Substitutions in a minibinder against ethanolamine-phosphate cytidylyltransferase

The target is ethanolamine-phosphate cytidylyltransferase.

Target sequence: MNYDIPFPFLGRGRAAVATPTTPPSLSALKRPVARTILTYGGFDGFHTGHGDWLRQLSQLGSDLVVGCHSDAFCTRLGQPAQKGFAARRAVLERCRFVSRVIPLETWDQTRSDIVNYNVSVLALPEHIRLPMSGLDEIVQVLRLPMRHRQTASRFSA

Starting binder: SAERERRAAGREEILVELYREELRARGGVLSPENEDKIRRLARAEAREVSAGGLSPEQEERAAYEMYRRQFSPEVVERARARYRAQ

Structure prediction before any mutation:
């Protein structure tokens, strides 16, 4: 992966972003037009459902940005994380489907995230409700079910 | 009213500067695509403040609180300073 553009078009974490080395000609390699997908989640205790989710989203575009709930945000949502943010981020950054992981500190940052990463699709699991409207004017909003851990809910009777 | 529309237009321009300063603070560069997103967001948010039936003073307070929720103090300060210099 090479760097030659100040605003990176690549699958690296925010802290690792420096200078893209390859201009827009990467799209000439028979890839779809660059499309950035943004999703949010806590990803506490990473499991196959999370992996399937990320794989599915990665197929919608060329780059998948994951906003991982900060520890403070998890607590404010009433669901303190069992694994710290750094550990949860590290797992996500090793996932081959994820281009970049950013911290999600508050829902209010959503609009800035869409601008800063030039997001085309905001893909959210059905259980996440944003406290704002009007995003569909600037980004395609897509809501999809995220599969829970199989052993807990499949045939509970 | 024409006065309410003028205030909304002014707020739109302030919001544009806030989004640009935030992008710069994150090391990003303006492009036609994010410039369009910035303009659309700024317009929608400025209209939201104006649609609330608030007095001009209440609108100003609501707008300032909106800025603080979305942007860091440094970004707000730089955007306001740049707007005043125009």

All structures and binding outcomes here are predictions, and none has been checked by experiment.

The first variant changes binder glutamate 45 to glutamine in helix 2, and methionine 66 to glutamine and glutamine 70 to glutamate in helix 3. Glu45 forms a salt bridge with target Arg111, Met66 has no steady contact, and Gln70 grazes target Asp108, Arg111 and Ser112. Computed binding goes up sharply, and the variant becomes the incumbent, the design on which further substitutions are made. Gln45 still rests against Arg111, and Gln66 brushes it. Glu70 takes over the salt bridge and makes a backbone hydrogen bond to Ser112, which may outweigh its nearness to the like-charged Asp108, although no substitution is tested alone.

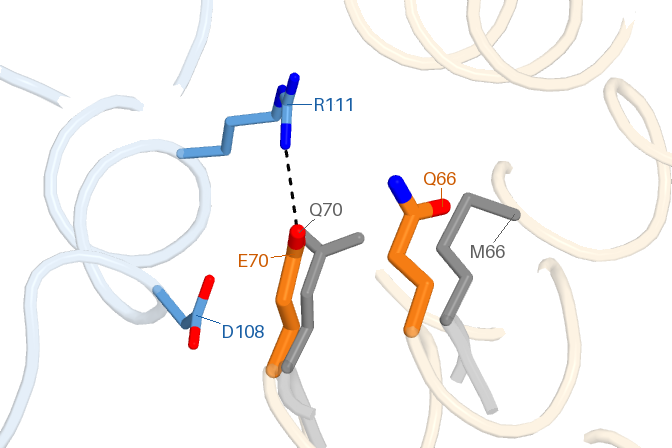
Glutamine 70 to glutamate and methionine 66 to glutamine, with old side chains gray, new ones orange, and target Asp108 and Arg111 blue. Here and below, any dashes link polar atoms that lie close in one sampled model; some don't hold up in repeat predictions, and the text doesn't count them.

In helix 3, arginine 69 to glutamine replaces a residue that lies against target Asp108 and pairs with its charge. The variant scores below the incumbent. Gln69 hardly reaches Asp108 and the binder shifts, suggesting that the salt bridge helps position this helix.

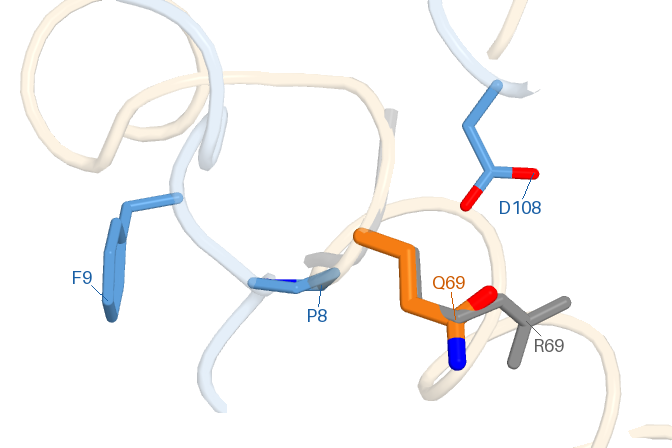
Arginine 69 to glutamine, with the old binder laid onto the new pose, near target Pro8, Phe9 and Asp108.

Tyrosine 19 to glutamine alters a helix 1 residue seated against target Arg111 and Val115. This variant is predicted to bind far more weakly. No reliable pose emerges, perhaps because glutamine cannot supply the ring's broad packing surface.

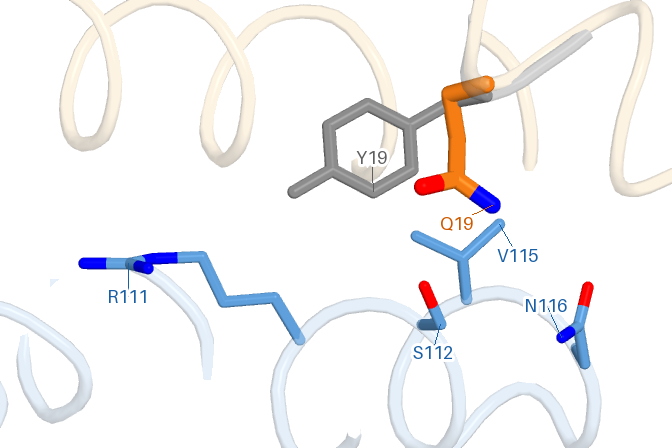
Tyrosine 19 to glutamine, overlaid on the earlier pose, with target Arg111 and Val115.

Further along helix 1, arginine 26 to threonine shortens a side chain that leans on target Asn116. Computed binding goes down steeply. Thr26 has no lasting contact and the binder sits differently, so arginine's reach probably matters.

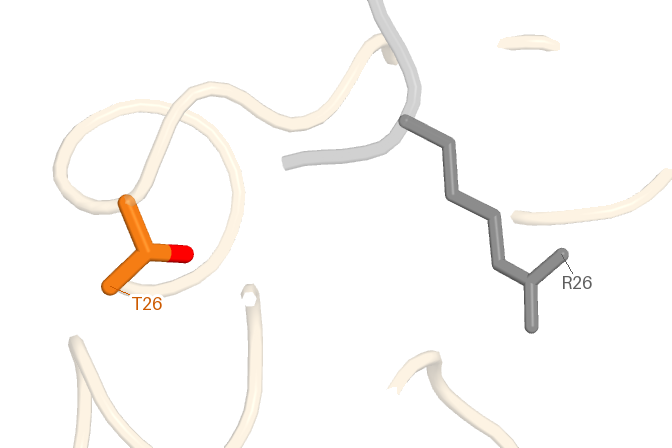
Arginine 26 to threonine, with the old binder laid onto the new pose.

Arginine 26 to tryptophan puts a large ring at the same contact with target Asn116. It is predicted to be very harmful. The binder cannot be placed with confidence, which suggests that bulk does not replace arginine's flexibility or charge.

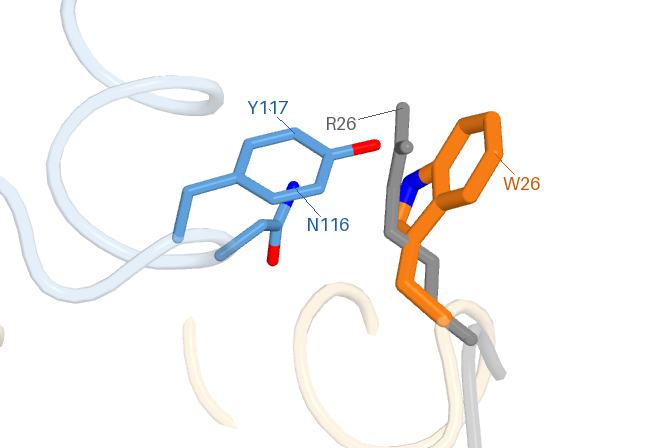
Arginine 26 to tryptophan, overlaid on the earlier pose, with target Asn116 and Tyr117.

The next variant combines glutamate 48 to lysine in helix 2 with glutamine 66 to arginine and arginine 69 to proline. Glu48 and Arg69 form salt bridges with target Arg111 and Asp108, respectively, while Gln66 brushes Arg111. The combination scores far below the incumbent. Lys48 only skims target Ser133 and Gly134, and neither Arg66 nor Pro69 holds a contact. The lost salt bridges are a likely cause, and proline may also distort helix 3.

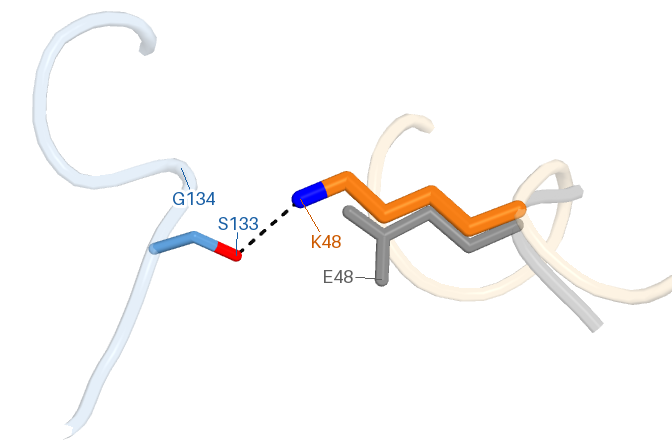
Glutamate 48 to lysine, with the old binder laid onto the new pose, near target Ser133 and Gly134.

Lysine 37 to phenylalanine and arginine 40 to threonine both fall in helix 2. Lys37 lies along target Ile114, Asn118 and Ile138 and hydrogen-bonds to the Val119 backbone, while Arg40 touches target Ile138 and bonds to the Glu137 backbone. The pair is predicted to impair binding severely. No dependable pose results, possibly because neither replacement can reproduce those hydrogen bonds.

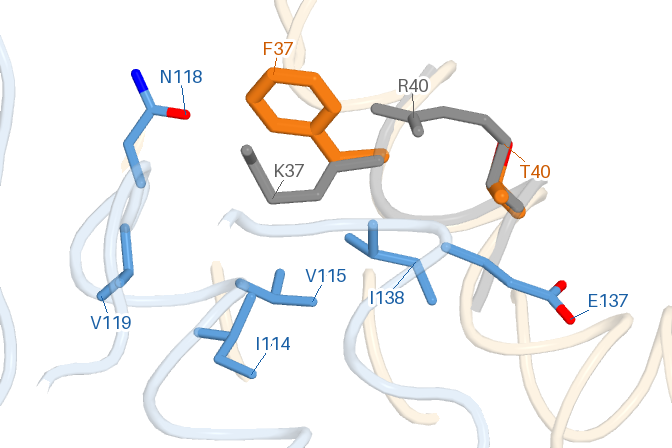
Lysine 37 to phenylalanine and arginine 40 to threonine, overlaid on the earlier pose, with target Asn118, Val119, Glu137 and Ile138.

Leucine 23 to histidine in helix 1 accompanies leucine 41 to glutamate in helix 2. Leu23 grazes target Asn116, and Leu41 nestles against target Arg111 and Ile138. Computed binding falls a long way, leaving no credible pose. A carboxylate beside nonpolar Ile138 is plausibly costly, although His23 may contribute.

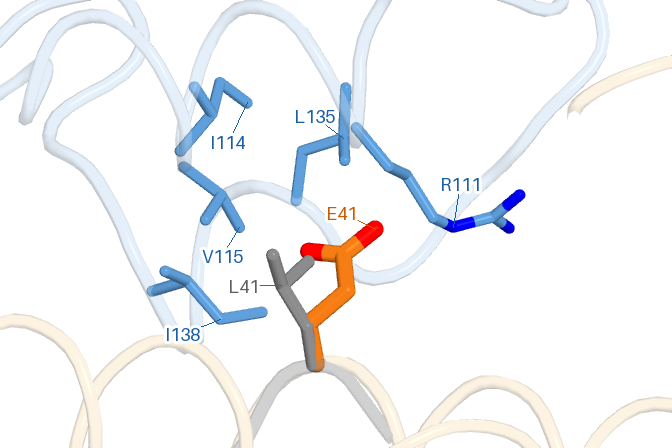
Leucine 41 to glutamate, overlaid on the earlier pose, with target Arg111, Val115 and Ile138.

Arginine 26 to alanine trims the side chain touching target Asn116 to a methyl group. Much weaker binding is predicted, and the binder has no settled placement. With small, polar and aromatic replacements all disfavored, the position appears to need arginine's length, charge or both.

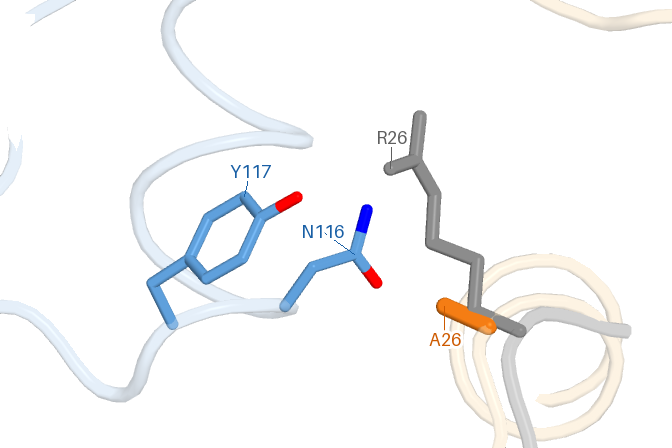
Arginine 26 to alanine, overlaid on the earlier pose, with target Asn116 and Tyr117.

Leucine 41 to tyrosine enlarges the residue against target Arg111 and Ile138. The substitution is predicted to be highly harmful. No trustworthy pose is found, and the site may be too tight for a rigid ring with a polar tip.

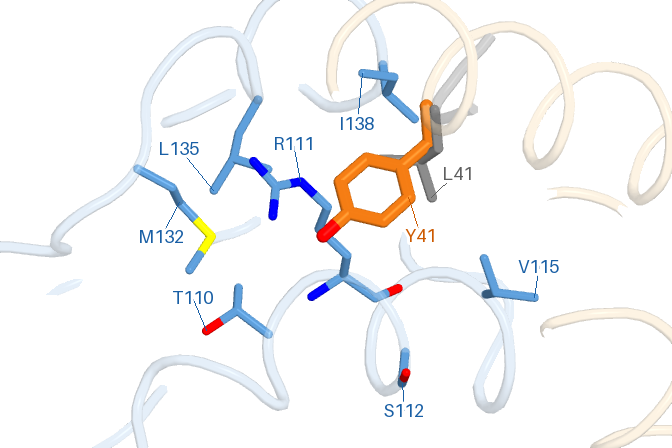
Leucine 41 to tyrosine, overlaid on the earlier pose, with target Arg111, Leu135 and Ile138.

Arginine 40 to lysine changes the residue that meets target Ile138 and the Glu137 backbone. The variant is predicted to bind more tightly and becomes the incumbent. Lys40 keeps the Ile138 contact but loses the hydrogen bond, while binder Leu23 settles against target Asn116. That bond appears dispensable, but the contacts do not clearly explain the gain.

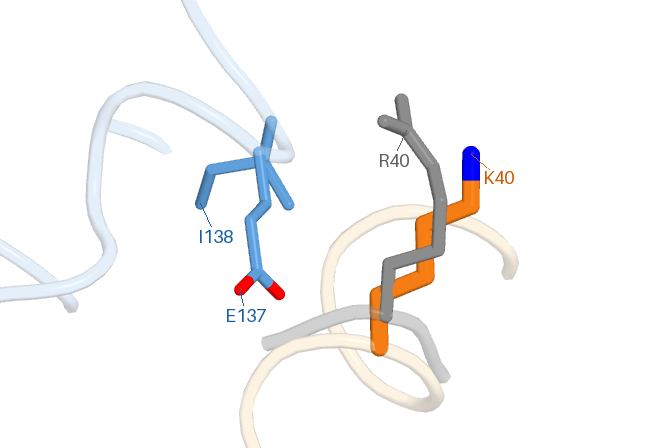
Arginine 40 to lysine beside target Glu137 and Ile138.

Arginine 4 to alanine in helix 1 and alanine 44 to isoleucine in helix 2 replace residues with no steady target contact. Computed binding goes up, and both are kept. Ala4 makes no contact either, but Ile44 reaches target Glu137 and binder Asn34 now rests on target Val115. Added packing is a plausible reason, though the two substitutions are not separated.

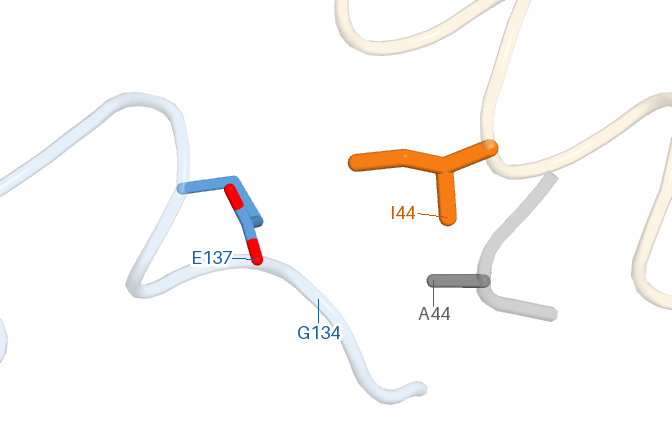
Alanine 44 to isoleucine beside target Gly134 and Glu137.

Another variant joins tyrosine 19 to asparagine, glycine 27 to tryptophan, glutamine 45 to glutamate and glutamate 48 to tyrosine. Tyr19, Gln45 and Glu48 all engage target Arg111, with Tyr19 also on target Val115 and Glu48 bonded to target Ser133; Gly27 lies in a loop without steady contact. The variant scores far below the incumbent and lacks a reliable pose. Disruption around Arg111 could explain this, as could the loss of a flexible glycine.

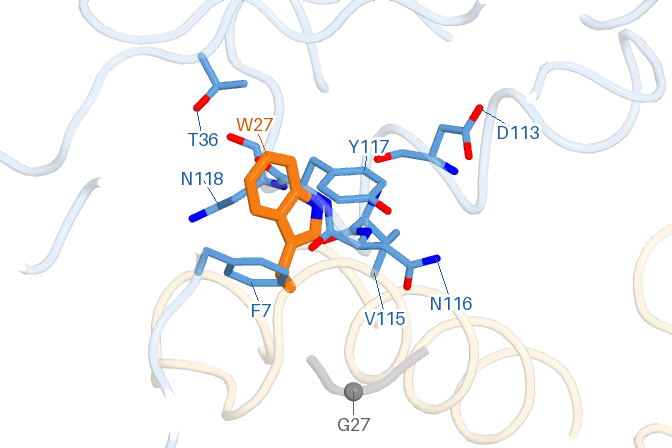
Glycine 27 to tryptophan, overlaid on the earlier pose, with target Asn116, Tyr117 and Asn118.

Alanine 25 to phenylalanine in helix 1 and alanine 85 to leucine near the C terminus come with glutamate 33 to aspartate and asparagine 34 to glutamine in helix 2. Neither alanine holds a contact, Glu33 grazes target Val33 and Asn118, and Asn34 rests on target Val115 and Asn118. The set is predicted to improve binding and is carried forward. Gln34 stays against Asn118 and hydrogen-bonds to the target backbone at Val115 and Asn116. Its extra reach may explain the gain, since Asp33 only brushes Asn118 and Phe25 and Leu85 lack steady contacts, but it is not tested alone.

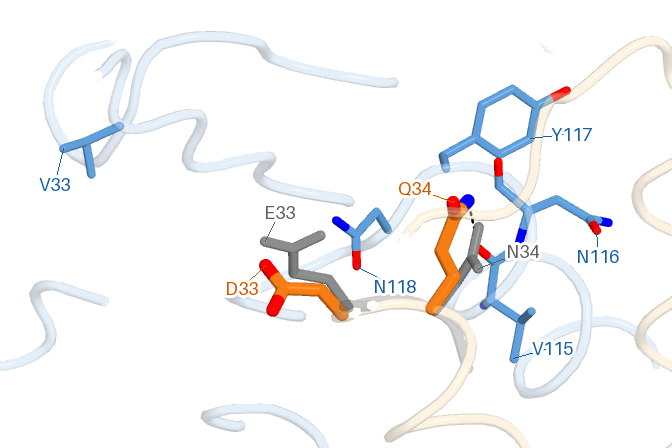
Asparagine 34 to glutamine and glutamate 33 to aspartate beside target Val115, Asn116 and Asn118.

Tyrosine 19 to glutamine is next paired with leucine 41 to asparagine, at positions that together cover target Arg111, Val115 and Ile138. Computed binding drops heavily. Gln19 touches Val115 and hydrogen-bonds to target Asn116, and Asn41 meets Arg111, Val115 and Ile138. However, the pose shifts and binder Ile38, Lys40 and Arg69 lose their packing, so polar amides seem poor substitutes on this largely nonpolar patch.

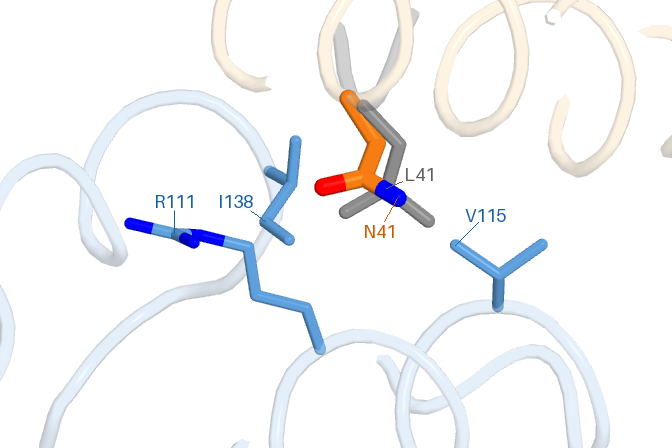
Leucine 41 to asparagine, with the old binder laid onto the new pose, near target Arg111, Val115 and Ile138.

Aspartate 33 to alanine is tested with glutamate 70 to arginine. Asp33 skims target Asn118, while Glu70 contacts target Asp108 and Ser112 and pairs with Arg111. The variant is predicted to bind more weakly. Ala33 still skims Asn118, and Arg70 keeps the Asp108 and Ser112 contacts. The likely cost is that a salt bridge to Arg111 gives way to repulsion between positive charges.

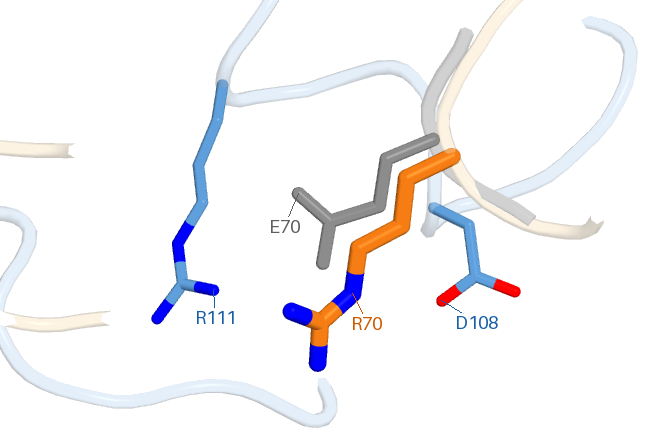
Glutamate 70 to arginine beside target Asp108 and Arg111.

A further variant carries tyrosine 19 to leucine, aspartate 33 to glutamate and glutamate 48 to isoleucine. Tyr19 covers target Arg111 and Val115, Asp33 grazes target Asn118, and Glu48 pairs with Arg111. Together they are predicted to impair binding greatly. Glu33 gains a hydrogen bond to Asn118, but Leu19 makes only glancing contacts and Ile48 merely brushes target Ser133. Losing both the ring and the salt bridge probably outweighs that gain.

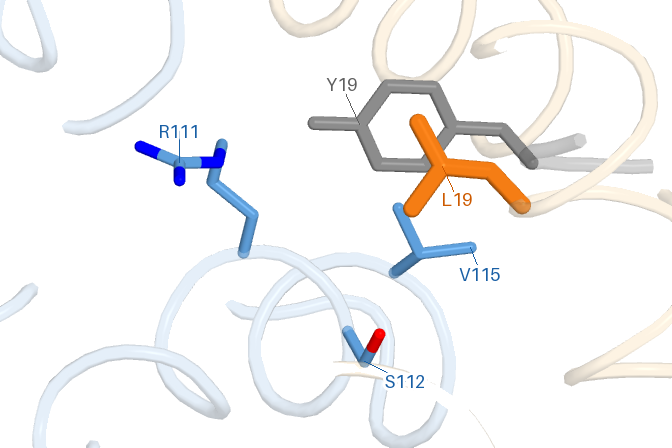
Tyrosine 19 to leucine beside target Arg111, Ser112 and Val115.

The best design is the last incumbent, which is predicted to bind far more tightly than the start. Its new residues are Ala4, Phe25, Asp33, Gln34, Lys40, Ile44, Gln45, Gln66, Glu70 and Leu85.

Final binder: SAEAERRAAGREEILVELYREELRFRGGVLSPDQEDKIRKLARIQAREVSAGGLSPEQEERAAYEQYRREFSPEVVERARARYRLQ

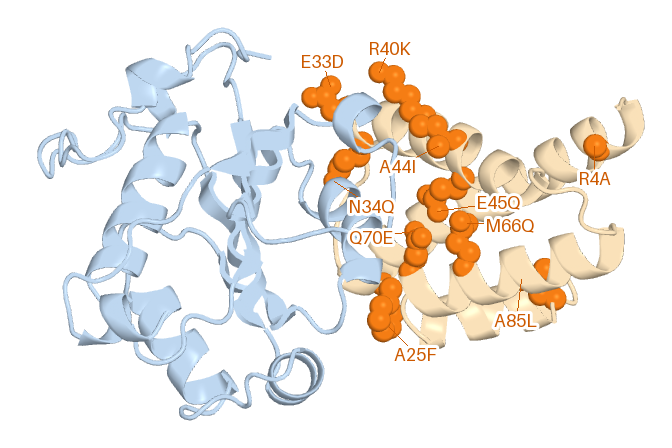
The whole final complex, with the target pale blue, the binder pale orange and side chains that differ from the start as orange spheres.

The predictions favor a binder that surrounds target Arg111 and covers the nonpolar Val115 and Ile138. On the binder, single substitutions support an aromatic ring at 19, leucine at 41, arginine at 26 (near target Asp113 and Asn116) and arginine at 69 (paired with target Asp108), with lysine preferred to arginine at 40. Combined substitutions point, less certainly, to glutamates at 48 and 70 for salt bridges to Arg111, Gln34 and Lys37 for hydrogen bonds to the target backbone, and Ile44 for added packing. The predictions disfavor smaller, nonaromatic residues at 19, polar or oversized ones at 41, neutral replacements at 26 and 69, and positive charge at 48 or 70.